# Interface edits in an antibody Fv against a RelE/ParE family toxin

The target was a type II toxin-antitoxin system RelE/ParE family toxin from Myxococcota.

Target sequence: MKTIEFAPAARAELDAAADRYEMERPGRGARFYAAVERTVKMIVQFPAVGPLFPGIRADLGVRRRIVRGFPFVVGYRVIAETIRIEAVAHMHRRPGYWRSRVR

Starting Fv, numbered sequentially along each chain: VH: EVQLVESGAEVKKPGSSVKVSCMASGGIFRYRSYSWVRQAPGQGLEWMGGIFPMFDITNYAQKFQGRVTITADASTSTVYMELSSLRSEDTAVYYCARVKYPYPDGRYYAYLDVWGQGTTVTVSS VL: QSALTQPASLSGSPGQSITISCSGSSSDIGGYNGVSWYQQHPGKAPKLIIYDVSKRASGVSDRLSGSKSGTTASLTISGLQAEDEADYYCSSATYNGGWVFGGGTKLTVL

The two are predicted to dock like this:
């Protein structure tokens, strides 16, 4: 079974987005966390199903999955027995803005 | 407003184990990360380890690897730290603290924004 | 081990300014690492006062300010008051998700 790691920048993105949603409406932050949790669990179960992340070199193997119900994607890659979450990115951000995190 | 309330003081014999609890008030317990930091009498702060309950991700300081176990129970919003093979040098105040990650701005860092009141553990014969 | 170095003690008179230094390796303080500062009064838990090098935590007086240059972070307290007498710790989160603390500085207000 593969283990999960969060890149620190991805944790910051996760927490910041959830905090913003909670400021907009009480309880929305918790719903965002739950949606990301479901997305990461799907990634663990089916790591190869997410399409390659646009703007990242394909040989780095960085994939994405949409966070259902929110305009966010989870960027991840598989490194040996670890799934590393590299980004929790808003869909309207410039593609590949976090490219340097994986070089 | 989040508060962290720790379990009461403990007196333990050398060679035994202690399990300290830290209950978080607030609605997003399992989605935050928590750390354990100890302070021996007259000494500074020493990080022991941490947990991200959402995915049960733990990380331990090398000094405590093999002796410390950090767990979480989301149903009670409680983090636990268990330290085994106690010795007199483990006499300390044990704090839990919540980890906060700032807004992303191309840098990353984290800090301990909320602290428990501390649990005194005394190891004596 | 990689530890952050602080002076063990400092003192100042009421109304003066004092600066507490926190030095470390480039991997602990250099580059993109943020630095946080904690204040601890006797018998109390530590309290966050400064995060991300220079940002004050909620409710912290503007007499307290933080900065960083190279691999040295600094906490400056202006207009010293009796209640500033406490222990002060700097800290950094490490790249691998751990934490380092400075050895602490005992500040005495005379």
């Amino acid at each position: 079974m593969k283990t999960i790691e969060f890149a620190p920048a991805a944790r910051a993105e996760l927490d910041a987005a959830a905090d913003r949603y909670e400021m907009e409406r009480p309880g929305r932050g918790a719903r965002f966390y739950a949606a990301v949790e479901r997305t990461v669990k799907m990634i663990v179960q089916f790591p190869a199903v997410g399409p390659l992340f646009p703007g990242i070199r394909a040989d780095l193997g960085v994939r994405r999955r949409i966070v259902r119900g929110f305009p966010f994607v989870v960027g991840y890659r598989v490194i040996a027995e670890t799934i590393r979450i590299e980004a929790v990115a808003h869909m309207h951000r410039r593609p590949g803005y976090w490219r340097s995190r994986v070089r | 407003e989040v508060q962290l309330v720790e379990s009461g003081a403990e007196v333990k014999k050398p060679g035994s184990s202690v399990k300290v609890s830290c209950m978080a008030s607030g609605g997003i317990f399992r989605y935050r990360s928590y750390s354990w930091v100890r302070q021996a009498p007259g000494q500074g702060l020493e990080w022991m380890g941490g947990i991200f309950p959402m995915f049960d991700i733990t990380n331990y300081a090398q000094k405590f690897q093999g002796r410390v176990t950090i767990t979480a129970d989301a149903s009670t919003s409680t983090v636990y730290m268990e330290l085994s093979s106690l010795r007199s040098e483990d006499t300390a105040v044990y704090y839990c603290a919540r980890v906060k990650y700032p807004y992303p701005d191309g840098r990353y860092y984290a800090y301990l924004d909320v602290w428990g009141q501390g649990t005194t553990v005394t190891v004596s014969s | 081990q990689s530890a952050l170095t602080q002076p063990a003690s400092l003192s100042g008179s009421p109304g003066q300014s004092i600066t507490i230094s926190c030095s470390g390796s480039s991997s602990d303080i250099g580059g993109y690492n943020g630095v946080s500062w904690y204040q601890q009064h006797p018998g109390k838990a530590p309290k966050l006062i400064i995060y991300d090098v220079s940002k004050r935590a909620s409710g912290v007086s503007d007499r307290l300010s933080g900065s960083k240059s190279g691999t040295t972070a600094s906490l400056t307290i202006s207009g010293l008051q009796a209640e500033d007498e406490a222990d002060y710790y700097c800290s950094s989160a490490t790249y691998n998700g751990g934490w380092v603390f400075g050895g602490g500085t005992k500040l005495t207000v005379l």

Every structure described here was computed, and every binding outcome was inferred from those models rather than measured.

Trial 1. VH Tyr108, which lay against target Pro8 and Ala9, was changed to Trp. With this edit, the binder was predicted to bind much as before. The larger ring covered the same two residues, apparently to no advantage, and the starting design was retained.

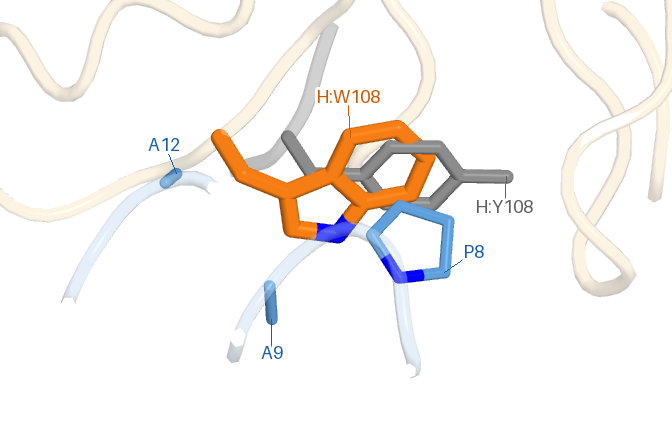
VH Tyr108 to Trp beside target Pro8, Ala9 and Ala12, with the old side chain gray, the new one orange and target residues blue. These views use one predicted model apiece and draw its polar contacts as dashes; the description keeps to bonds found in a majority of the models.

Trial 2. VH Tyr108 to Trp was combined with VH Ile28 to Leu, VH Arg32 to Lys and VL Thr94 to Glu. VH Ile28 had grazed target Ala30 and Tyr33, VH Arg32 had formed salt bridges with target Asp15 and Asp19 and a hydrogen bond to Tyr33, and VL Thr94 had lacked a stable contact. The variant was predicted to be better able to bind and became the best design so far. VH Lys32 kept the links to target Asp19 and Tyr33, VL Glu94 brushed target Pro8, and the unedited VL Tyr95 engaged target Pro8 and the Arg101 backbone. No single edit could be credited.

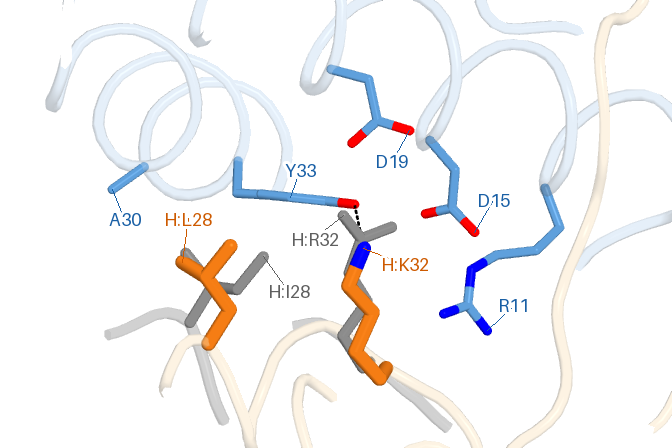
VH Arg32 to Lys and VH Ile28 to Leu, with target Asp15, Asp19, Ala30 and Tyr33.

Trial 3. The edits were VH Lys32 to Trp, VH Phe55 to Tyr, VL Tyr95 to Gly and VL Gly97 to Met. VH Lys32 had bonded to target Asp19 and Tyr33, VH Phe55 had covered target Ile4, Phe6, Glu37 and Val40, and VL Tyr95 had met target Pro8, Arg84 and Arg101, whereas VL Gly97 had no regular partner. Together they gave a severely compromised predicted affinity and were discarded. The complex could not be modelled reliably, so the loss of a positive charge and crowding of a largely nonpolar patch remained only possible causes.

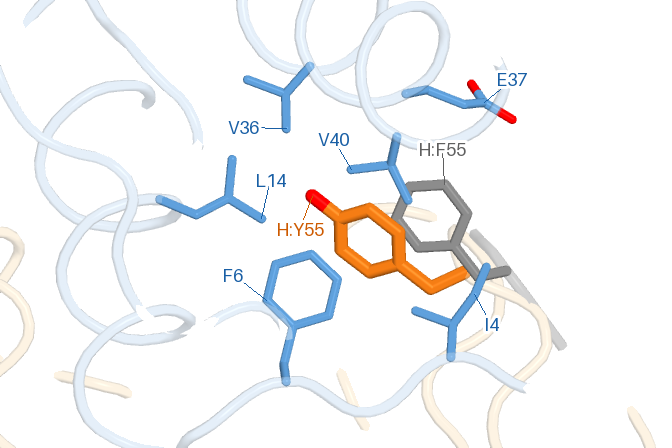
VH Phe55 to Tyr, laid onto the earlier pose, with target Ile4, Phe6, Glu37 and Val40.

Trial 4. VH Tyr101, resting on target Arg11 and Ala12, was changed to Asp. The variant was modelled as a far worse binder than the best design so far and was dropped. The new carboxylate sat near target Asp15, suggesting that charge repulsion compounded the loss of aromatic packing.

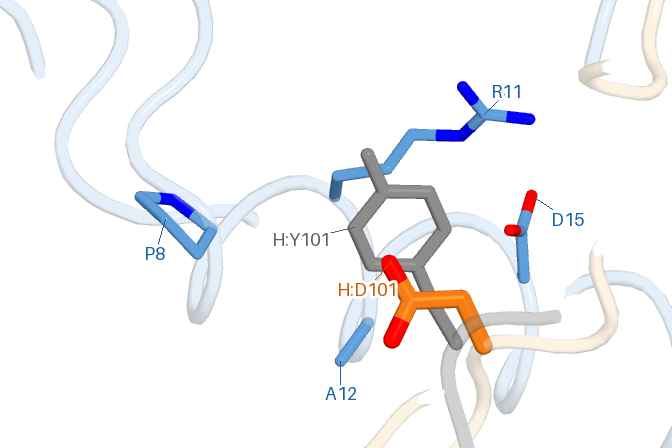
VH Tyr101 to Asp, with target Arg11, Ala12 and Asp15.

Trial 5. VH Tyr103, a CDR-H3 residue then without a persistent contact, was changed to Phe. With this edit, the binder was expected to bind just as before, and the edit was not kept. The ring settled against target Ala16, probably too small a contact to matter.

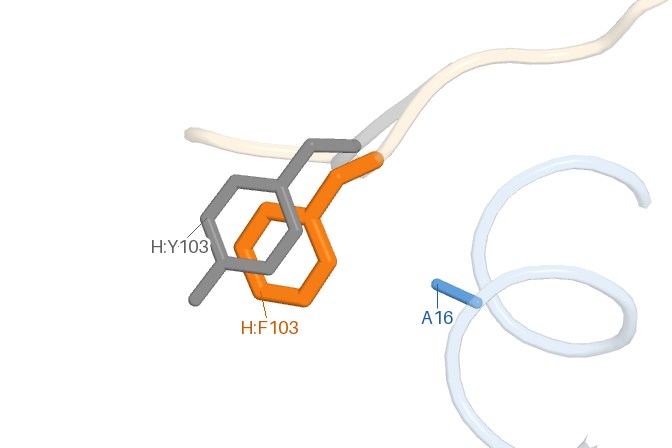
VH Tyr103 to Phe beside target Ala16.

Trial 6. VH Leu28 to Val, VH Lys32 to Arg and VH Ile57 to Leu altered residues that had, respectively, grazed target Ala30, bonded to Asp19 and Tyr33, and packed against Ile4 and Phe6. The variant was predicted to be less able to bind and was set aside. VH Arg32 regained the salt bridge to target Asp15, but VH Val28 lost contact, VH Leu57 lost target Phe6, and VL Tyr95 lost its hydrogen bond. These losses may have outweighed the added charge pair.

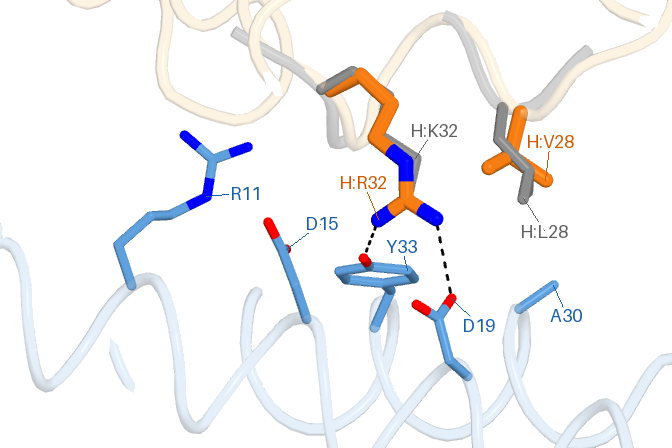
VH Lys32 to Arg and VH Leu28 to Val, with target Asp15, Asp19, Ala30 and Tyr33.

Trial 7. VL Glu94, in glancing contact with target Pro8, was changed to Leu. The edit gave a conserved computed affinity and was not adopted. Leucine was equally peripheral, which probably explained why the charge mattered little.

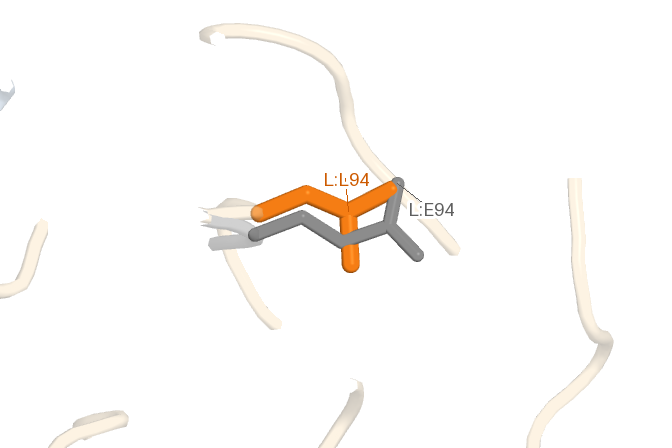
VL Glu94 to Leu, with no target residue near enough to be drawn.

Trial 8. The edits were VH Phe52 to Leu, VH Tyr103 to Phe and VL Tyr95 to Ala. VH Phe52 had lain against target Phe6 and Arg11, VH Tyr103 had no lasting contact, and VL Tyr95 had engaged target Pro8, Arg84 and Arg101. The variant was predicted to be a better binder than the best design so far and replaced it. VH Leu52 kept both partners, VH Phe103 reached target Ala16, and VL Ala95 only skimmed target Pro8. Elsewhere, VH Leu28 packed against target Ala30 and Tyr33, and VH Tyr31 hydrogen-bonded to target Glu37, although VH Phe55 lost target Phe6. A closer fit of CDR-H1 may have underlain the gain, which could not be assigned to one edit.

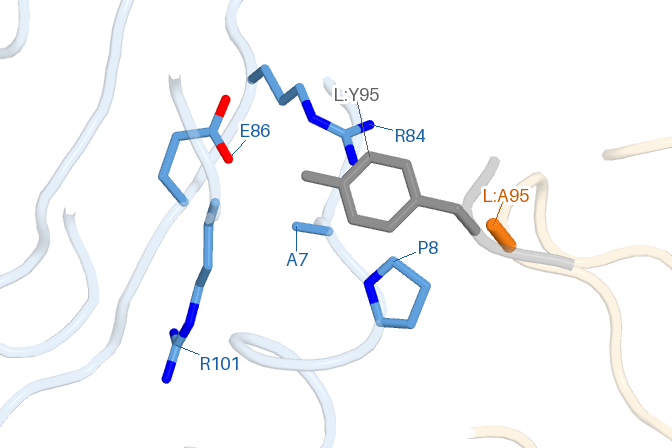
VL Tyr95 to Ala, with target Pro8, Arg84 and Arg101.

Trial 9. VH Pro102, which lightly touched target Ala12, was changed to Glu. With this edit, the binder was expected to bind more avidly, and the variant became the best design so far. Glutamate made the same marginal contact, so the contacts did not explain the gain. Removing proline's backbone constraint may have helped CDR-H3 settle.

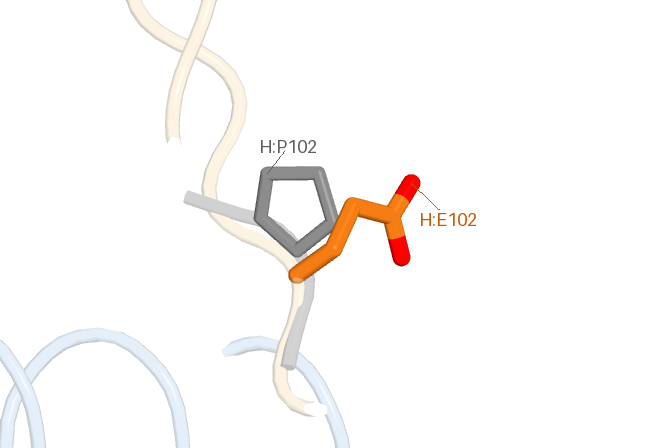
VH Pro102 to Glu, with no target residue near enough to be drawn.

Trial 10. The edits, all in VH, were Met54 to Leu, Phe55 to Gln, Tyr101 to Met and Phe103 to Arg. The CDR-H2 pair had covered target Ile4, Phe6, Glu37, Val40 and Lys41, and the CDR-H3 pair had lined the target helix between Ala9 and Asp15. The variant was predicted to be far less able to bind and was rejected. No dependable arrangement of the complex emerged, but removing three aromatic rings plausibly undermined packing in both loops.

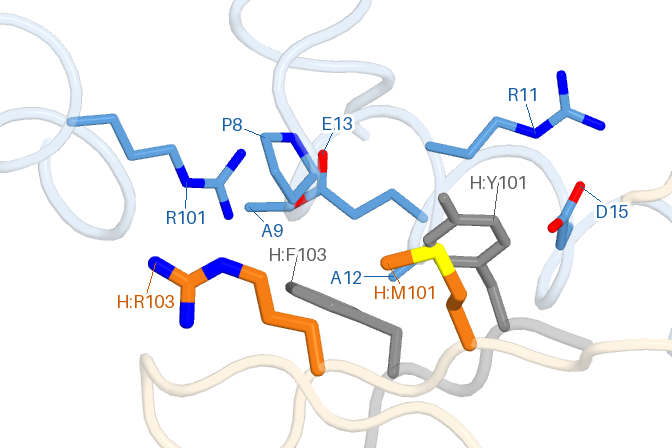
VH Phe103 to Arg and VH Tyr101 to Met, with target Ala9, Arg11, Ala12, Glu13 and Asp15.

Trial 11. VH Leu52 to Phe accompanied VL Tyr32 to Ser, VL Asn33 to Gly and VL Trp99 to Phe. Only VH Leu52 had consistently touched the target, at Phe6 and Arg11. The edits left the computed affinity about the same and were not carried forward. VH Phe52 added target Leu14, while VH Tyr31 lost its hold on target Glu37. Gains and losses may have balanced, and the VL positions stayed outside the interface.

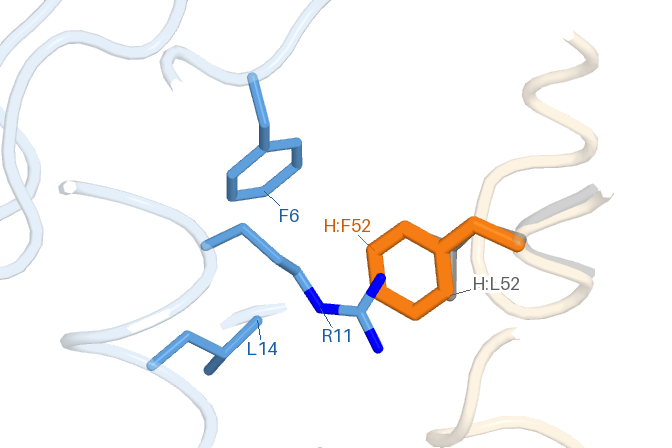
VH Leu52 to Phe, with target Phe6, Arg11 and Leu14.

Trial 12. VH Phe103, by then against target Ala9, Ala12 and Glu13, was changed to Val. The variant was predicted to be as good a binder as the best design so far, which was retained. Valine still met target Ala12 and Glu13, suggesting that a ring was dispensable here.

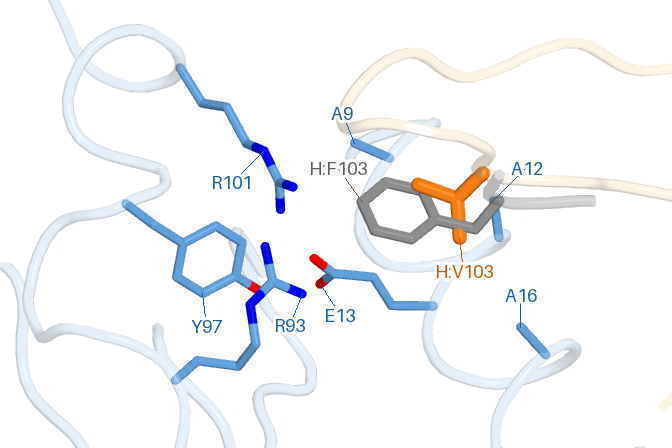
VH Phe103 to Val, with target Ala9, Ala12, Glu13 and Ala16.

Trial 13. The edits were VH Tyr31 to Arg, VH Tyr101 to Lys and VH Phe103 to Tyr. VH Tyr31 had engaged target Arg11, Tyr33 and Glu37, while the others had lined the helix around target Ala12. With these edits, the binder was expected to bind far less avidly, and they were discarded. The pose shifted: VH Arg31 merely grazed target Ala34, VH Lys101 paired with target Asp19, and VH Tyr103 met target Asp19, Glu22 and Met23. Flexible, charged side chains apparently substituted poorly for the rings.

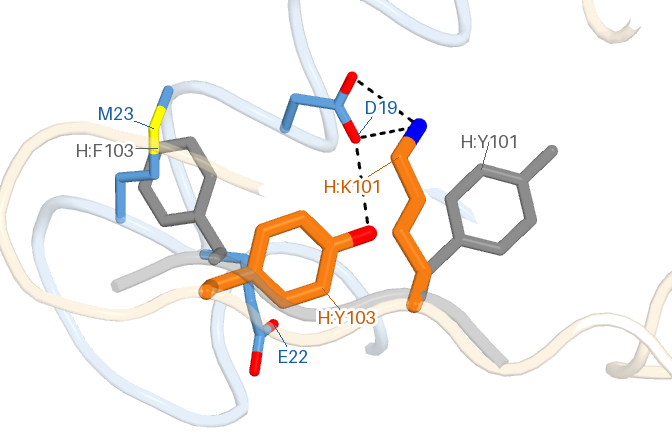
VH Phe103 to Tyr and VH Tyr101 to Lys, with the earlier binder laid onto the variant's pose beside target Asp19, Glu22 and Met23.

Trial 14. VH Leu52 to Phe was combined with VH Tyr109 to Ser, VL Ala95 to Ser and VL Trp99 to Phe. VH Leu52 had packed against target Phe6 and Arg11, VL Ala95 had skimmed target Pro8, and the others had no stable contact. The variant was predicted to be just as able to bind and was not adopted. Each edited position kept its former contacts or lack of them, which suggested tolerance of these changes in size.

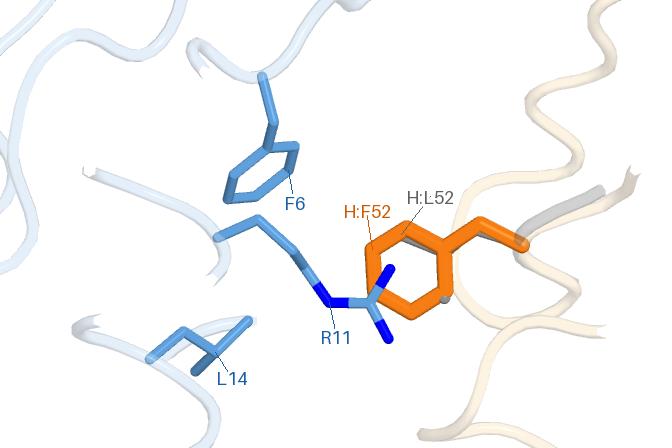
VH Leu52 to Phe beside target Phe6, Arg11 and Leu14.

Trial 15. VH Tyr31, which packed against target Tyr33 and Glu37 and hydrogen-bonded to Glu37 and Arg11, was changed to Trp. The edit gave a conserved predicted affinity and was not kept. Tryptophan preserved the hydrogen bonds and lay against target Ala30, Tyr33 and Ala34, so either ring, each bearing a hydrogen-bond donor, seemed to suit the site.

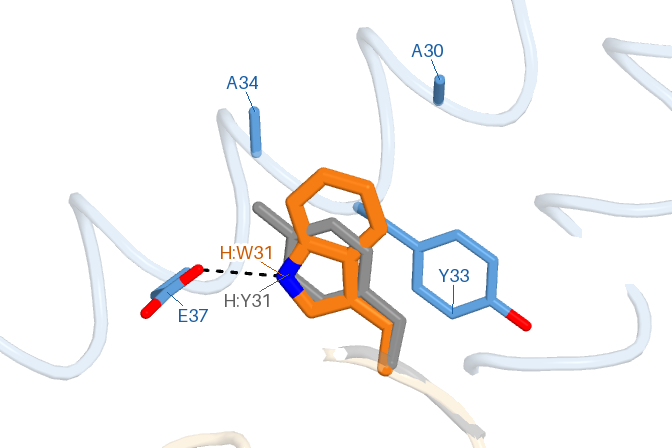
VH Tyr31 to Trp, with target Ala30, Tyr33, Ala34 and Glu37.

The best design overall came from trial 9 and was predicted to bind far better than the starting Fv. It carried VH Leu28, Lys32, Leu52, Glu102, Phe103 and Trp108, with VL Glu94 and Ala95.

Final sequence: VH: EVQLVESGAEVKKPGSSVKVSCMASGGLFRYKSYSWVRQAPGQGLEWMGGILPMFDITNYAQKFQGRVTITADASTSTVYMELSSLRSEDTAVYYCARVKYEFPDGRWYAYLDVWGQGTTVTVSS VL: QSALTQPASLSGSPGQSITISCSGSSSDIGGYNGVSWYQQHPGKAPKLIIYDVSKRASGVSDRLSGSKSGTTASLTISGLQAEDEADYYCSSAEANGGWVFGGGTKLTVL

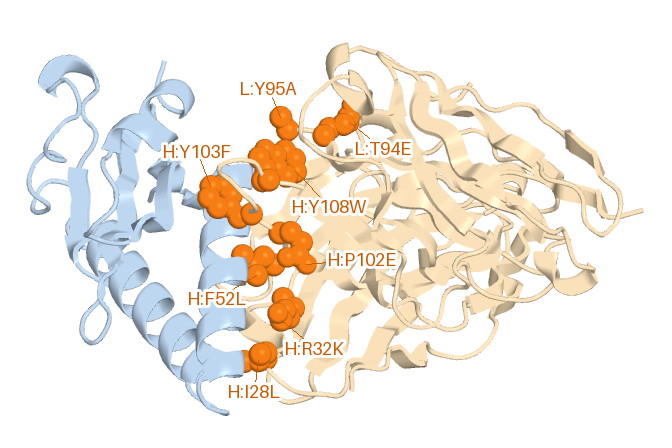
The final complex, with the target pale blue, the binder pale orange and side chains differing from the start as orange spheres.

The predictions favored an interface carried by VH. In CDR-H2, they favored hydrophobic side chains at VH 52, 54, 55 and 57 over target Ile4, Phe6 and the helix bearing Glu37 and Val40. In CDR-H3, VH Tyr101 suited target Arg11 and Ala12, supported by Phe or Val at VH 103 and an aromatic ring at VH 108. In CDR-H1, VH Leu28 and Tyr or Trp at VH 31 suited the surface around target Tyr33. Polar contacts completed the site: VH Arg30 and Lys100 paired with target Glu37 and Asp19, and VH Lys32 and Ser33 hydrogen-bonded to target Tyr33 and Arg11.

The predictions most clearly disfavored Asp at VH 101, next to target Asp15. They also disfavored combinations that removed several interface rings, or that changed VH Lys32 together with VH Phe55 or Ile57, although the individual edits in those sets were not separated.